Nanobody variants against a MazEF toxin

An interface with both hydrophobic and polar groups poses a double problem: a binder must cover the greasy side chains without leaving charges or hydrogen-bonding groups buried and unpartnered. This site, on the mRNA-degrading endonuclease toxin of a Streptomycetaceae MazEF toxin-antitoxin module, mixes leucines, valines and alanines with histidines, arginines and an aspartate. All structures and binding effects here were computed and would need confirming by experiment.

Target sequence: MTEIQRGSVWRVPTVGRDRTVLVVQHNAVIKHHPGGVACLIIQEVEDARDTLLTVVIEEPVRGAVMASDGHQFRPLRFEQGKCLGYLSAEDMERVNTALRAALDL

Starting nanobody: QVQLQESGGGLVQAGGSLRLSCAASGGTISSYTMGWFRQAPGKEREFVAASNWLLDGTYYADSVRGRFTISRDNAKNTVYLEMNSLKPEDTAVYYCAAAGPFAPGIRRPESLDFWGQGTQVTVSS

This is the structural model for those sequences.
Amino acid sequence: MTEIQRGSVWRVPTVGRDRTVLVVQHNAVIKHHPGGVACLIIQEVEDARDTLLTVVIEEPVRGAVMASDGHQFRPLRFEQGKCLGYLSAEDMERVNTALRAALDL
Amino acid sequence: QVQLQESGGGLVQAGGSLRLSCAASGGTISSYTMGWFRQAPGKEREFVAASNWLLDGTYYADSVRGRFTISRDNAKNTVYLEMNSLKPEDTAVYYCAAAGPFAPGIRRPESLDFWGQGTQVTVSS
């Protein structure tokens, strides 16, 4: 299985439908975490609310990363899913900025 | 459910140093945002420090910045607070606390879901 890493984009099976998600969990945690992997949902741009916490990306897929909508997915979900690629460093920094705002840090 | 136990408190002279430990069981600290709070007699519980590793960040109250350091040891499932240049006003019960990785407003005590029992730190003049 492709390694789960921060900044990777995956299509994962969930109840009812597949989801496109961005991994935001720190890699050191993924390596030793027995539970869930922290992710943000990527929605279709036309379906996403246009807020200051929404990050529109073009690669590896066109979509809207929702920094206000975090979820954890078990590693098994990724084994049954597919890695679609990685965000650029520039796009990940935009996501990090949105996460700081969403977490009120 | 994660359970937290603080240790390392005690009596120390002003200018001294102390390291607090927070051992976790029933859950892995890597699944949580971890924080330290303190409460002096007659005062409200206040934020001291936090570690949020989605962003690989540490955060400090202004009153302790530069003197206190939060750190983690994932292999030991333990969070530390290293306190240097201690002052009498640092005297308080210190609490370890945890919340999910996406919990907002972690500086506020009401945003934390799990709490330890506390360890007393007393700084004498």
């Amino acid at each position: 299985m492709t390694e789960i890493q921060r900044g990777s984009v995956w299509r994962v099976p969930t109840v009812g439908r597949d989801r496109t998600v961005l991994v935001v969990q720190h890699n050191a945690v993924i390596k030793h975490h027995p539970g869930g992997v922290a992710c943000l949902i990527i929605q279709e741009v036309e379906d996403a609310r246009d807020t200051l916490l929404t990050v529109v990306i073009e690669e590896p897929v066109r979509g809207a990363v929702m920094a206000s909508d975090g979820h954890q997915f078990r590693p098994l979900r990724f084994e049954q899913g597919k890695c679609l690629g990685y965000l650029s460093a520039e796009d990940m920094e935009r996501v990090n900025t949105a996460l700081r705002a969403a977490l009120d840090l | 459910q994660v359970q937290l136990q603080e240790s390392g408190g005690g009596l120390v002279q002003a200018g001294g140093s102390l390291r607090l430990s927070c051992a976790a069981s029933g859950g892995t600290i890597s699944s949580y945002t971890m924080g330290w709070f303190r409460q002096a007699p007659g005062k409200e519980r206040e934020f001291v420090a936090a570690s949020n590793w989605l962003l690989d960040g540490t955060y400090y109250a202004d009153s302790v910045r530069g003197r206190f350091t939060i750190s983690r040891d994932n292999a030991k499932n333990t969070v530390y607070l290293e306190m240097n240049s201690l002052k009498p006003e640092d005297t308080a019960v210190y609490y370890c606390a945890a919340a999910g990785p996406f919990a907002p407003g972690i500086r506020r005590p009401e945003s934390l879901d799990f709490w330890g029992q506390g360890t007393q730190v007393t700084v004498s003049s």

Numbering runs sequentially along each chain, without an antibody scheme, and residues belong to the nanobody unless marked as the target's.

At the start, Ser30 in CDR1 and Trp53 in CDR2 rested against target Val29. Further along CDR2, Leu54 met target Val24 and hydrogen-bonded through its backbone to target Arg6, while Leu55 lay against target Asn96, Leu99 and Arg100. Asp56 contacted target His26, and Tyr59 target Leu105. In CDR3, Phe102 sat among target Val24, Ala38, Leu40, Gly70 and His71. Pro104 leaned on target Leu103, whose backbone hydrogen-bonded to that of Gly105. Ile106 met target Leu105, and Arg108 formed a salt bridge with target Asp104.

Variant 1, Ser30→Val + Trp53→Leu + Leu112→Met, scored above the starting design and became the current lead. Val30 and Leu53 both kept their predecessors' contact with target Val29. Position 112 had no steady target contact before or after, and Pro104 lost its packing against target Leu103. Aliphatic side chains may suit the target valine, but no single swap could be credited.

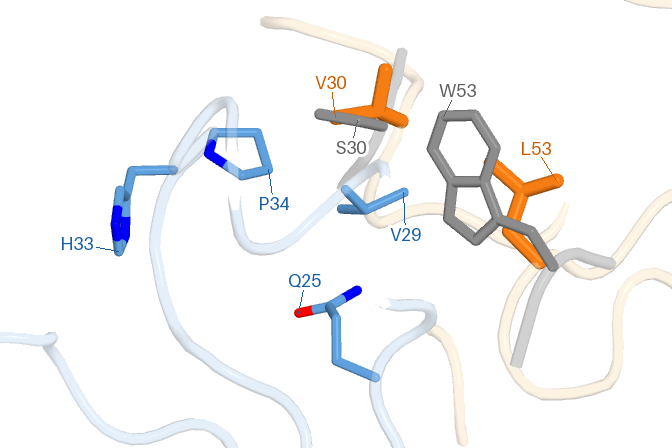
Trp53→Leu and Ser30→Val, with old side chains in gray, new ones in orange, and target Gln25, Val29, His33 and Pro34 in blue. Here and below, any dashes link polar atoms that lie close in one sampled model; the text goes by what most predictions agree on, which may be fewer bonds.

Variant 2 carried Thr28→Phe + Leu53→Asn + Phe102→Tyr, and predicted binding was greatly reduced. It could not be placed reliably on the target. In the lead, Thr28 had no steady partner, Leu53 met target Val29, and Phe102 covered the patch around target Ala38 and Leu40. Adding polar groups at both of those hydrophobic contacts was a plausible cause.

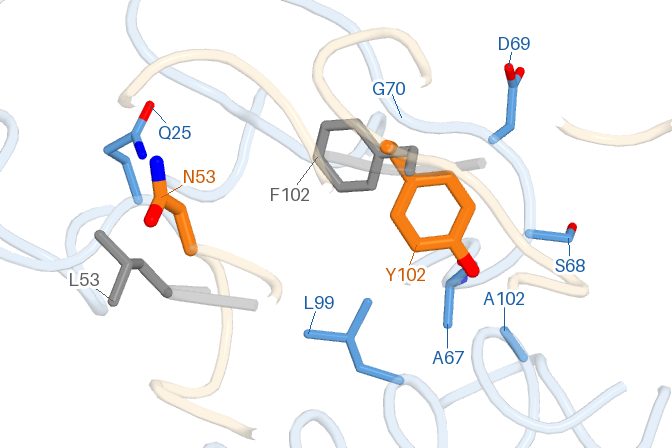
Phe102→Tyr and Leu53→Asn, shown with target residues including Gln25, Gly70 and Leu99.

Asp56→Glu + Tyr59→Thr + Arg108→Ile, variant 3, was computed to be strongly unfavorable and gave no dependable bound structure. Of the residues replaced, only Asp56 steadily touched the target in the current lead, at target His26. The longer glutamate may have fitted poorly there, though the other swaps could have disturbed the loops.

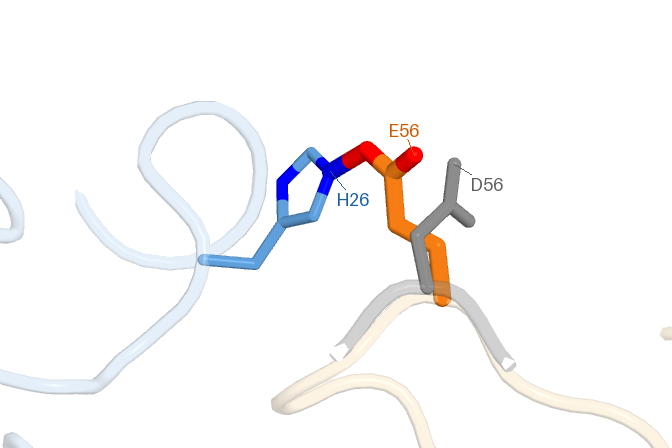
Asp56→Glu beside target His26.

With Thr33→Ala + Asn52→Leu + Gly57→Ala + Phe102→Trp in variant 4, predicted binding was improved, and all four swaps were carried forward. Trp102 retained target Ala38, Leu40 and Gly70 but gave up the phenylalanine's contacts with target Val24, Cys39 and His71. Leu52 grazed target Leu103, as Asn52 had, and also target Leu105, while positions 33 and 57 still made no steady contact. Elsewhere, Leu53 gained target His26 and Pro104 regained target Leu103. The broad indole may have seated the loops better, although this variant alone could not establish that.

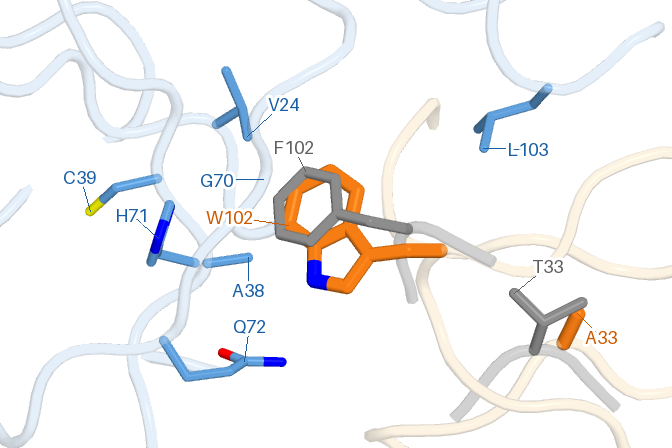
Phe102→Trp and Thr33→Ala, with target residues including Val24, Ala38, Gly70 and His71.

Variant 5, Val30→Asp + Leu54→Tyr + Trp102→Leu + Arg107→Val, scored far below the new lead, and its position on the target was uncertain. It put a charge where Val30 had met target Val29 and His33, enlarged the residue against target Val24, and removed the indole. It also replaced Arg107, which in the lead lay against target Leu105 and hydrogen-bonded to its backbone. Any of these could have contributed.

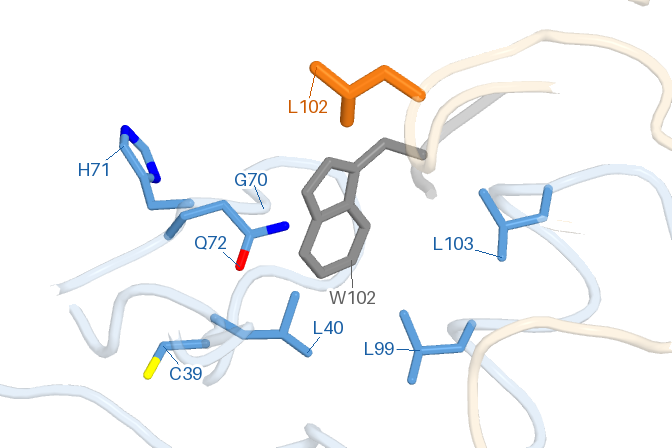
Trp102→Leu laid onto the earlier design's pose, near target Cys39, Leu40, Gly70 and His71.

Variant 6 combined Thr28→His + Leu54→Trp + Ile106→Trp + Arg107→Leu and was markedly inferior by the score. No trustworthy complex emerged. Thr28 had only brushed target His33, whereas Leu54 had fitted against target Val24 and Ile106 against target Leu105. Tryptophans may have crowded those contacts, and leucine at 107 offered none of arginine's side-chain hydrogen bonding.

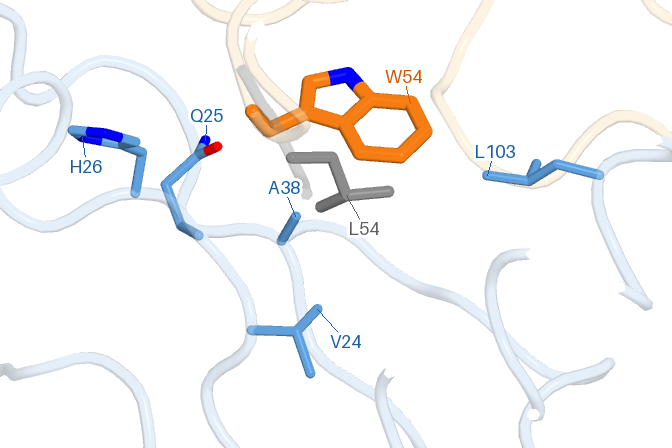
Leu54→Trp among target Val24, Gln25, His26, Ala38 and Leu103.

For variant 7, Leu55→Trp + Asp56→Asn + Gly105→Arg, predicted binding was sharply reduced, with no well-defined docking. Leu55 had lain along the target helix bearing Leu99, Asp56 against target His26, and Gly105 backbone to backbone with target Leu103. Such a close approach may leave little room for arginine, and the bulk at 55 or lost charge at 56 could also have mattered.

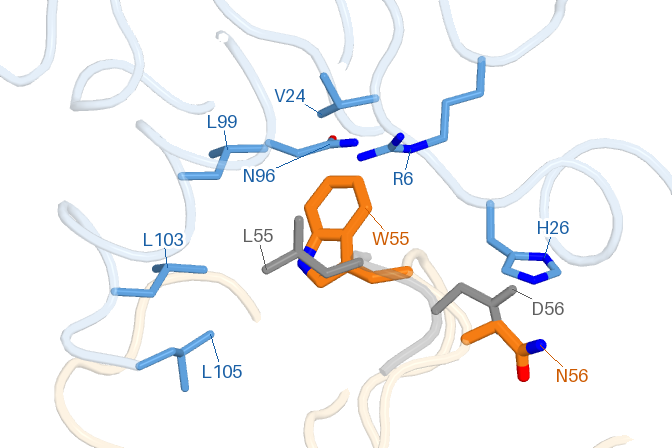
Leu55→Trp and Asp56→Asn overlaid on the earlier pose, with target Arg6, His26, Asn96 and Leu99.

Variant 8 made the single swap Trp102→Tyr, which was computed to be highly unfavorable. The indole had covered target Ala38, Leu40 and Gly70, but the tyrosine variant could not be positioned with confidence. Since earlier designs had docked with phenylalanine here, ring size alone was an unlikely explanation. More probably, the hydroxyl was costly to bury on this largely nonpolar patch.

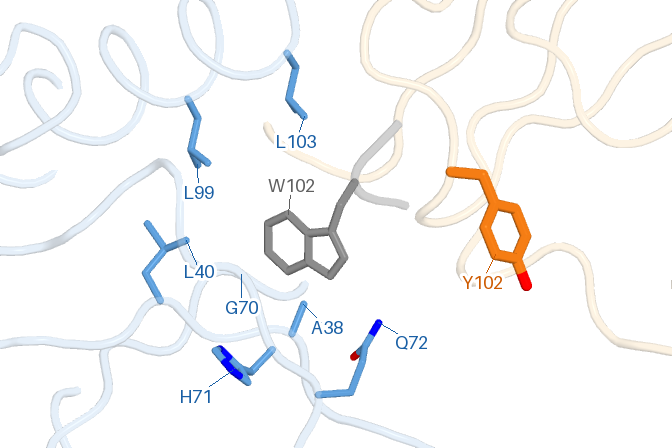
Trp102→Tyr placed on the earlier pose, near target Ala38, Leu40, Gly70 and His71.

Asp113→Gly, variant 9, was superior by the score and became the current lead. Neither residue at this CDR3 position touched the target steadily, so contacts did not explain the gain. Removing a charge or freeing the backbone may have helped the loop take its bound shape.

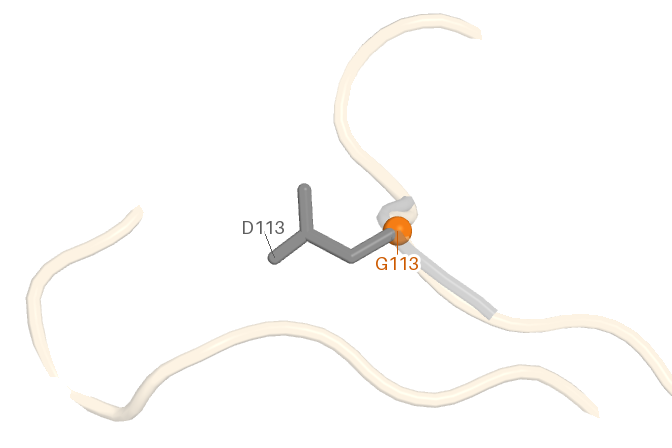
Asp113→Gly, with no target residue close enough to be drawn.

Variant 10 introduced Pro101→Met, which was computed to be favorable and was kept in the lead. The proline had only skimmed target Leu103. Methionine kept that touch and extended to target Gln25, Ala38 and Gln72, all lightly. Its flexible side chain may have filled space beside Trp102, or losing the proline ring may have relaxed CDR3.

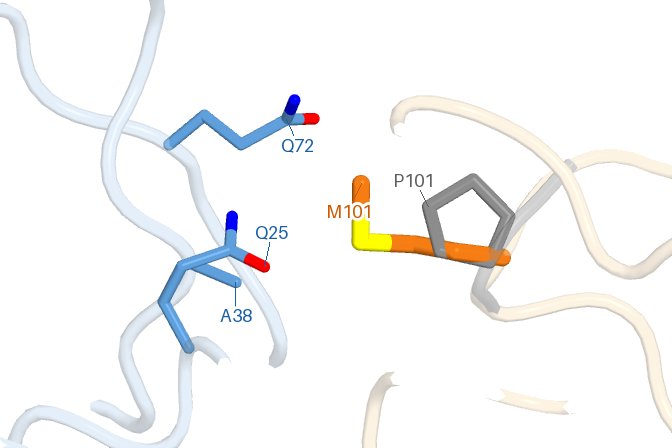
Pro101→Met with target Gln25, Ala38 and Gln72.

Variant 11, Val30→Asp + Leu52→Asn + Leu53→Gly, scored far below that lead and lacked a reliable binding mode. Leu52 had made only glancing contacts, and earlier designs had accommodated asparagine there. The likelier causes were the charge replacing Val30 beside target Val29 and His33, and the loss of the Leu53 side chain from target His26.

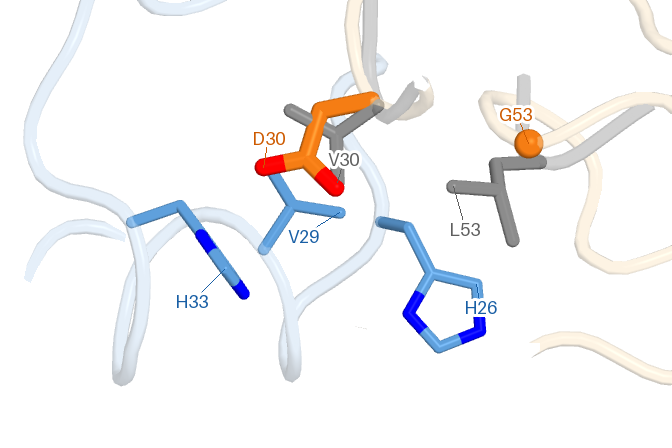
Val30→Asp and Leu53→Gly laid onto the earlier pose, beside target His26, Val29 and His33.

In variant 12, Leu52→Glu + Leu53→Phe + Leu54→Phe + Pro104→Ala, predicted binding was greatly reduced and the bound arrangement was unresolved. Rigid rings replaced the leucines against target His26 and Val24, an acid appeared near target Leu103 and Leu105, and the proline resting on target Leu103 was removed. Crowding, buried charge and a looser loop were all possible explanations.

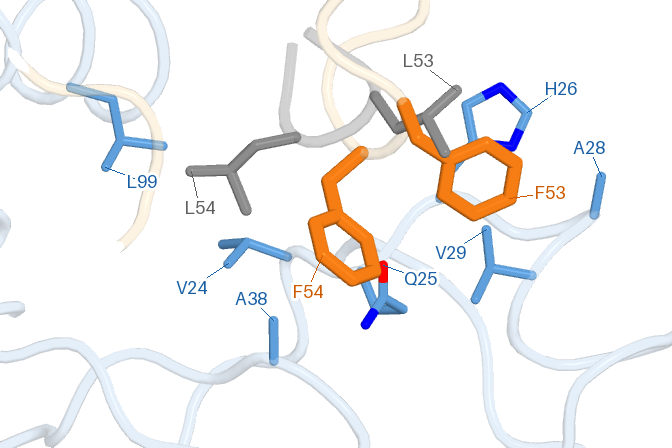
Leu54→Phe and Leu53→Phe overlaid on the earlier pose, with target Val24, Gln25, His26 and Val29.

Trp102→Phe alone, variant 13, was inferior to the current lead by the score. Phenylalanine kept target Ala38 and Gly70 and picked up target Val24 and His71, but lost target Leu40, while Leu55 slipped away from target Arg100. This isolated a preference for tryptophan in this background. The larger ring may span the patch in a way that also keeps CDR2 seated.

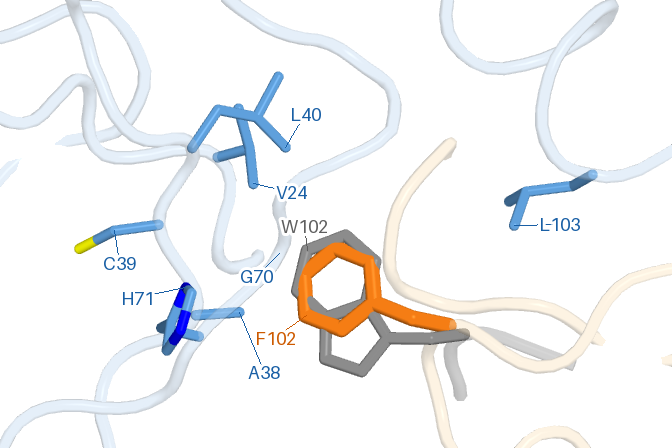
Trp102→Phe among target Val24, Ala38, Leu40, Gly70 and His71.

Variant 14, Leu55→Asn, was computed to be strongly unfavorable and yielded no credible placement. Leucine had nestled against target Asn96, Leu99 and Arg100. Asparagine is of broadly similar size, but its amide is costly to take out of water, which suggested that this helix face needed a hydrophobic partner.

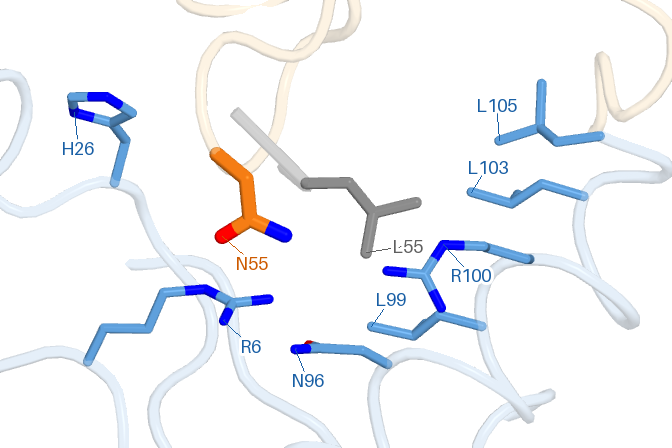
Leu55→Asn placed on the earlier pose, near target Asn96, Leu99 and Arg100.

Variant 15 carried Val30→Glu + Gly100→Ser + Trp102→Phe + Pro104→Gly and scored far below the lead. Glu30 held target Val29 but lost target His33, and Gly104 merely grazed target Leu103, where proline had packed. Phe102 again traded target Leu40 for target Val24 and His71, and position 100 remained without a steady contact. The drop exceeded that for Trp102→Phe alone, so thinner packing at 30 and 104 probably added to the cost.

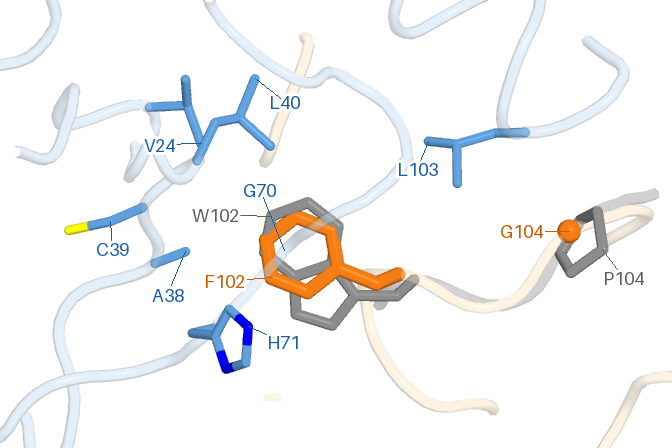
Trp102→Phe and Pro104→Gly, with target residues including Ala38, Leu40, Gly70 and Leu103.

With Val30→Glu + Ile106→Val + Arg108→Tyr, variant 16 was much inferior by the score and could not be docked convincingly. The swaps charged the position facing target Val29 and His33, shortened the side chain on target Leu105, and removed the arginine that in this lead paired with target Asp104. Their separate effects remained unknown.

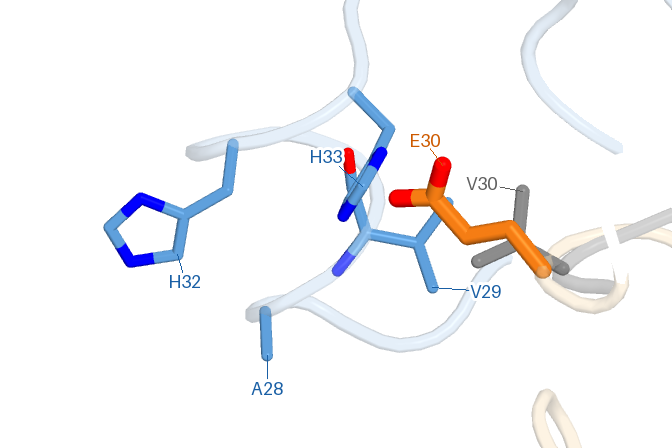
Val30→Glu laid onto the earlier pose, beside target Ala28, Val29, His32 and His33.

Variant 17 was Leu53→Glu + Leu54→Gln + Leu55→Arg + Ala103→Tyr. Predicted binding was severely reduced, and no reliable complex was obtained. The CDR2 leucines that had covered target His26, Val24 and Leu99 all became polar or charged, probably dismantling a hydrophobic surface. Tyrosine also added bulk where Ala103 had just reached target Leu103.

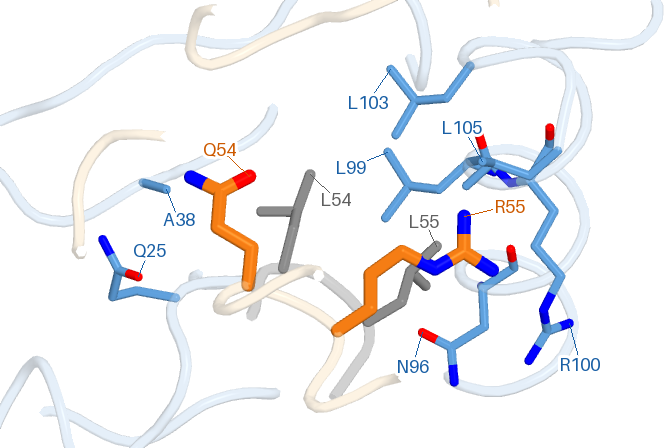
Leu55→Arg and Leu54→Gln overlaid on the earlier pose, with target Gln25, Asn96, Leu99 and Arg100.

Leu53→Asp, variant 18, scored far below the current lead. Aspartate lay against target Val29 instead of target His26, and Val30 lost its contact with target His33. Because tryptophan and leucine had both been accommodated at 53, the likely difficulty was a short, charged side chain against a nonpolar neighbor.

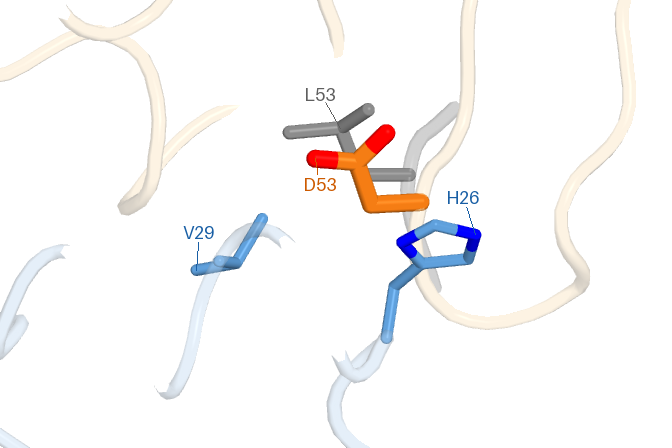
Leu53→Asp with target His26 and Val29.

The best design overall was variant 10, which scored far above the start and had a confidently predicted interface. It carried Ser30→Val + Thr33→Ala + Asn52→Leu + Trp53→Leu + Gly57→Ala + Pro101→Met + Phe102→Trp + Leu112→Met + Asp113→Gly.

Final nanobody: QVQLQESGGGLVQAGGSLRLSCAASGGTIVSYAMGWFRQAPGKEREFVAASLLLLDATYYADSVRGRFTISRDNAKNTVYLEMNSLKPEDTAVYYCAAAGMWAPGIRRPESMGFWGQGTQVTVSS

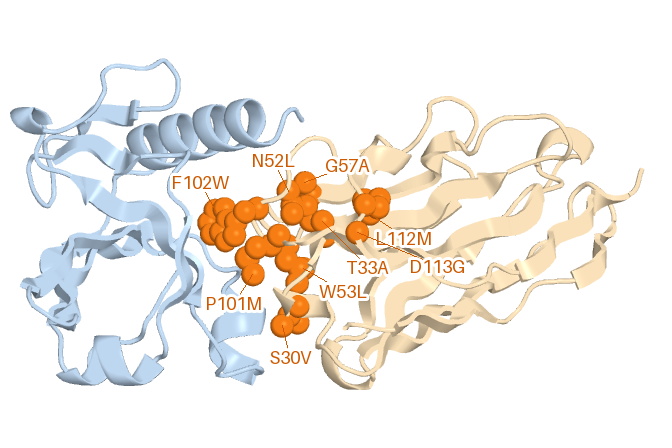
The whole final complex, with the target in pale blue, the nanobody in pale orange, and side chains that differ from the start as orange spheres.

For this target, the predictions favored a hydrophobic core built from CDR2 and CDR3. Single swaps gave the clearest evidence. On the patch of target Ala38, Leu40 and Gly70, position 102 did best with tryptophan, less well with phenylalanine and very poorly with tyrosine. Leucine was strongly preferred to aspartate at 53, beside target His26, and to asparagine at 55, on the target helix. Met101 and Gly113 each helped despite little or no direct contact.

Support for the other positions came from modelled contacts and combined swaps, and was less certain. It pointed to compact nonpolar side chains: Val30 against target Val29 and His33, Leu54 against target Val24, Pro104 against target Leu103, and Ile106 against target Leu105. Tyr59 also met that last leucine, and framework Asn74 reached target His33. Around this core, hydrogen bonds joined the Leu54 backbone to target Arg6, Asp56 to target His26, Gly105 to the backbone of target Leu103, and Arg107 to the backbone of target Leu105, while Arg108 formed its salt bridge with target Asp104. The predictions favored keeping these polar partners and avoiding acids at 30, polar side chains at 53 to 55, a hydroxyl on the ring at 102, and extra bulk at 54, 55, 105 and 106.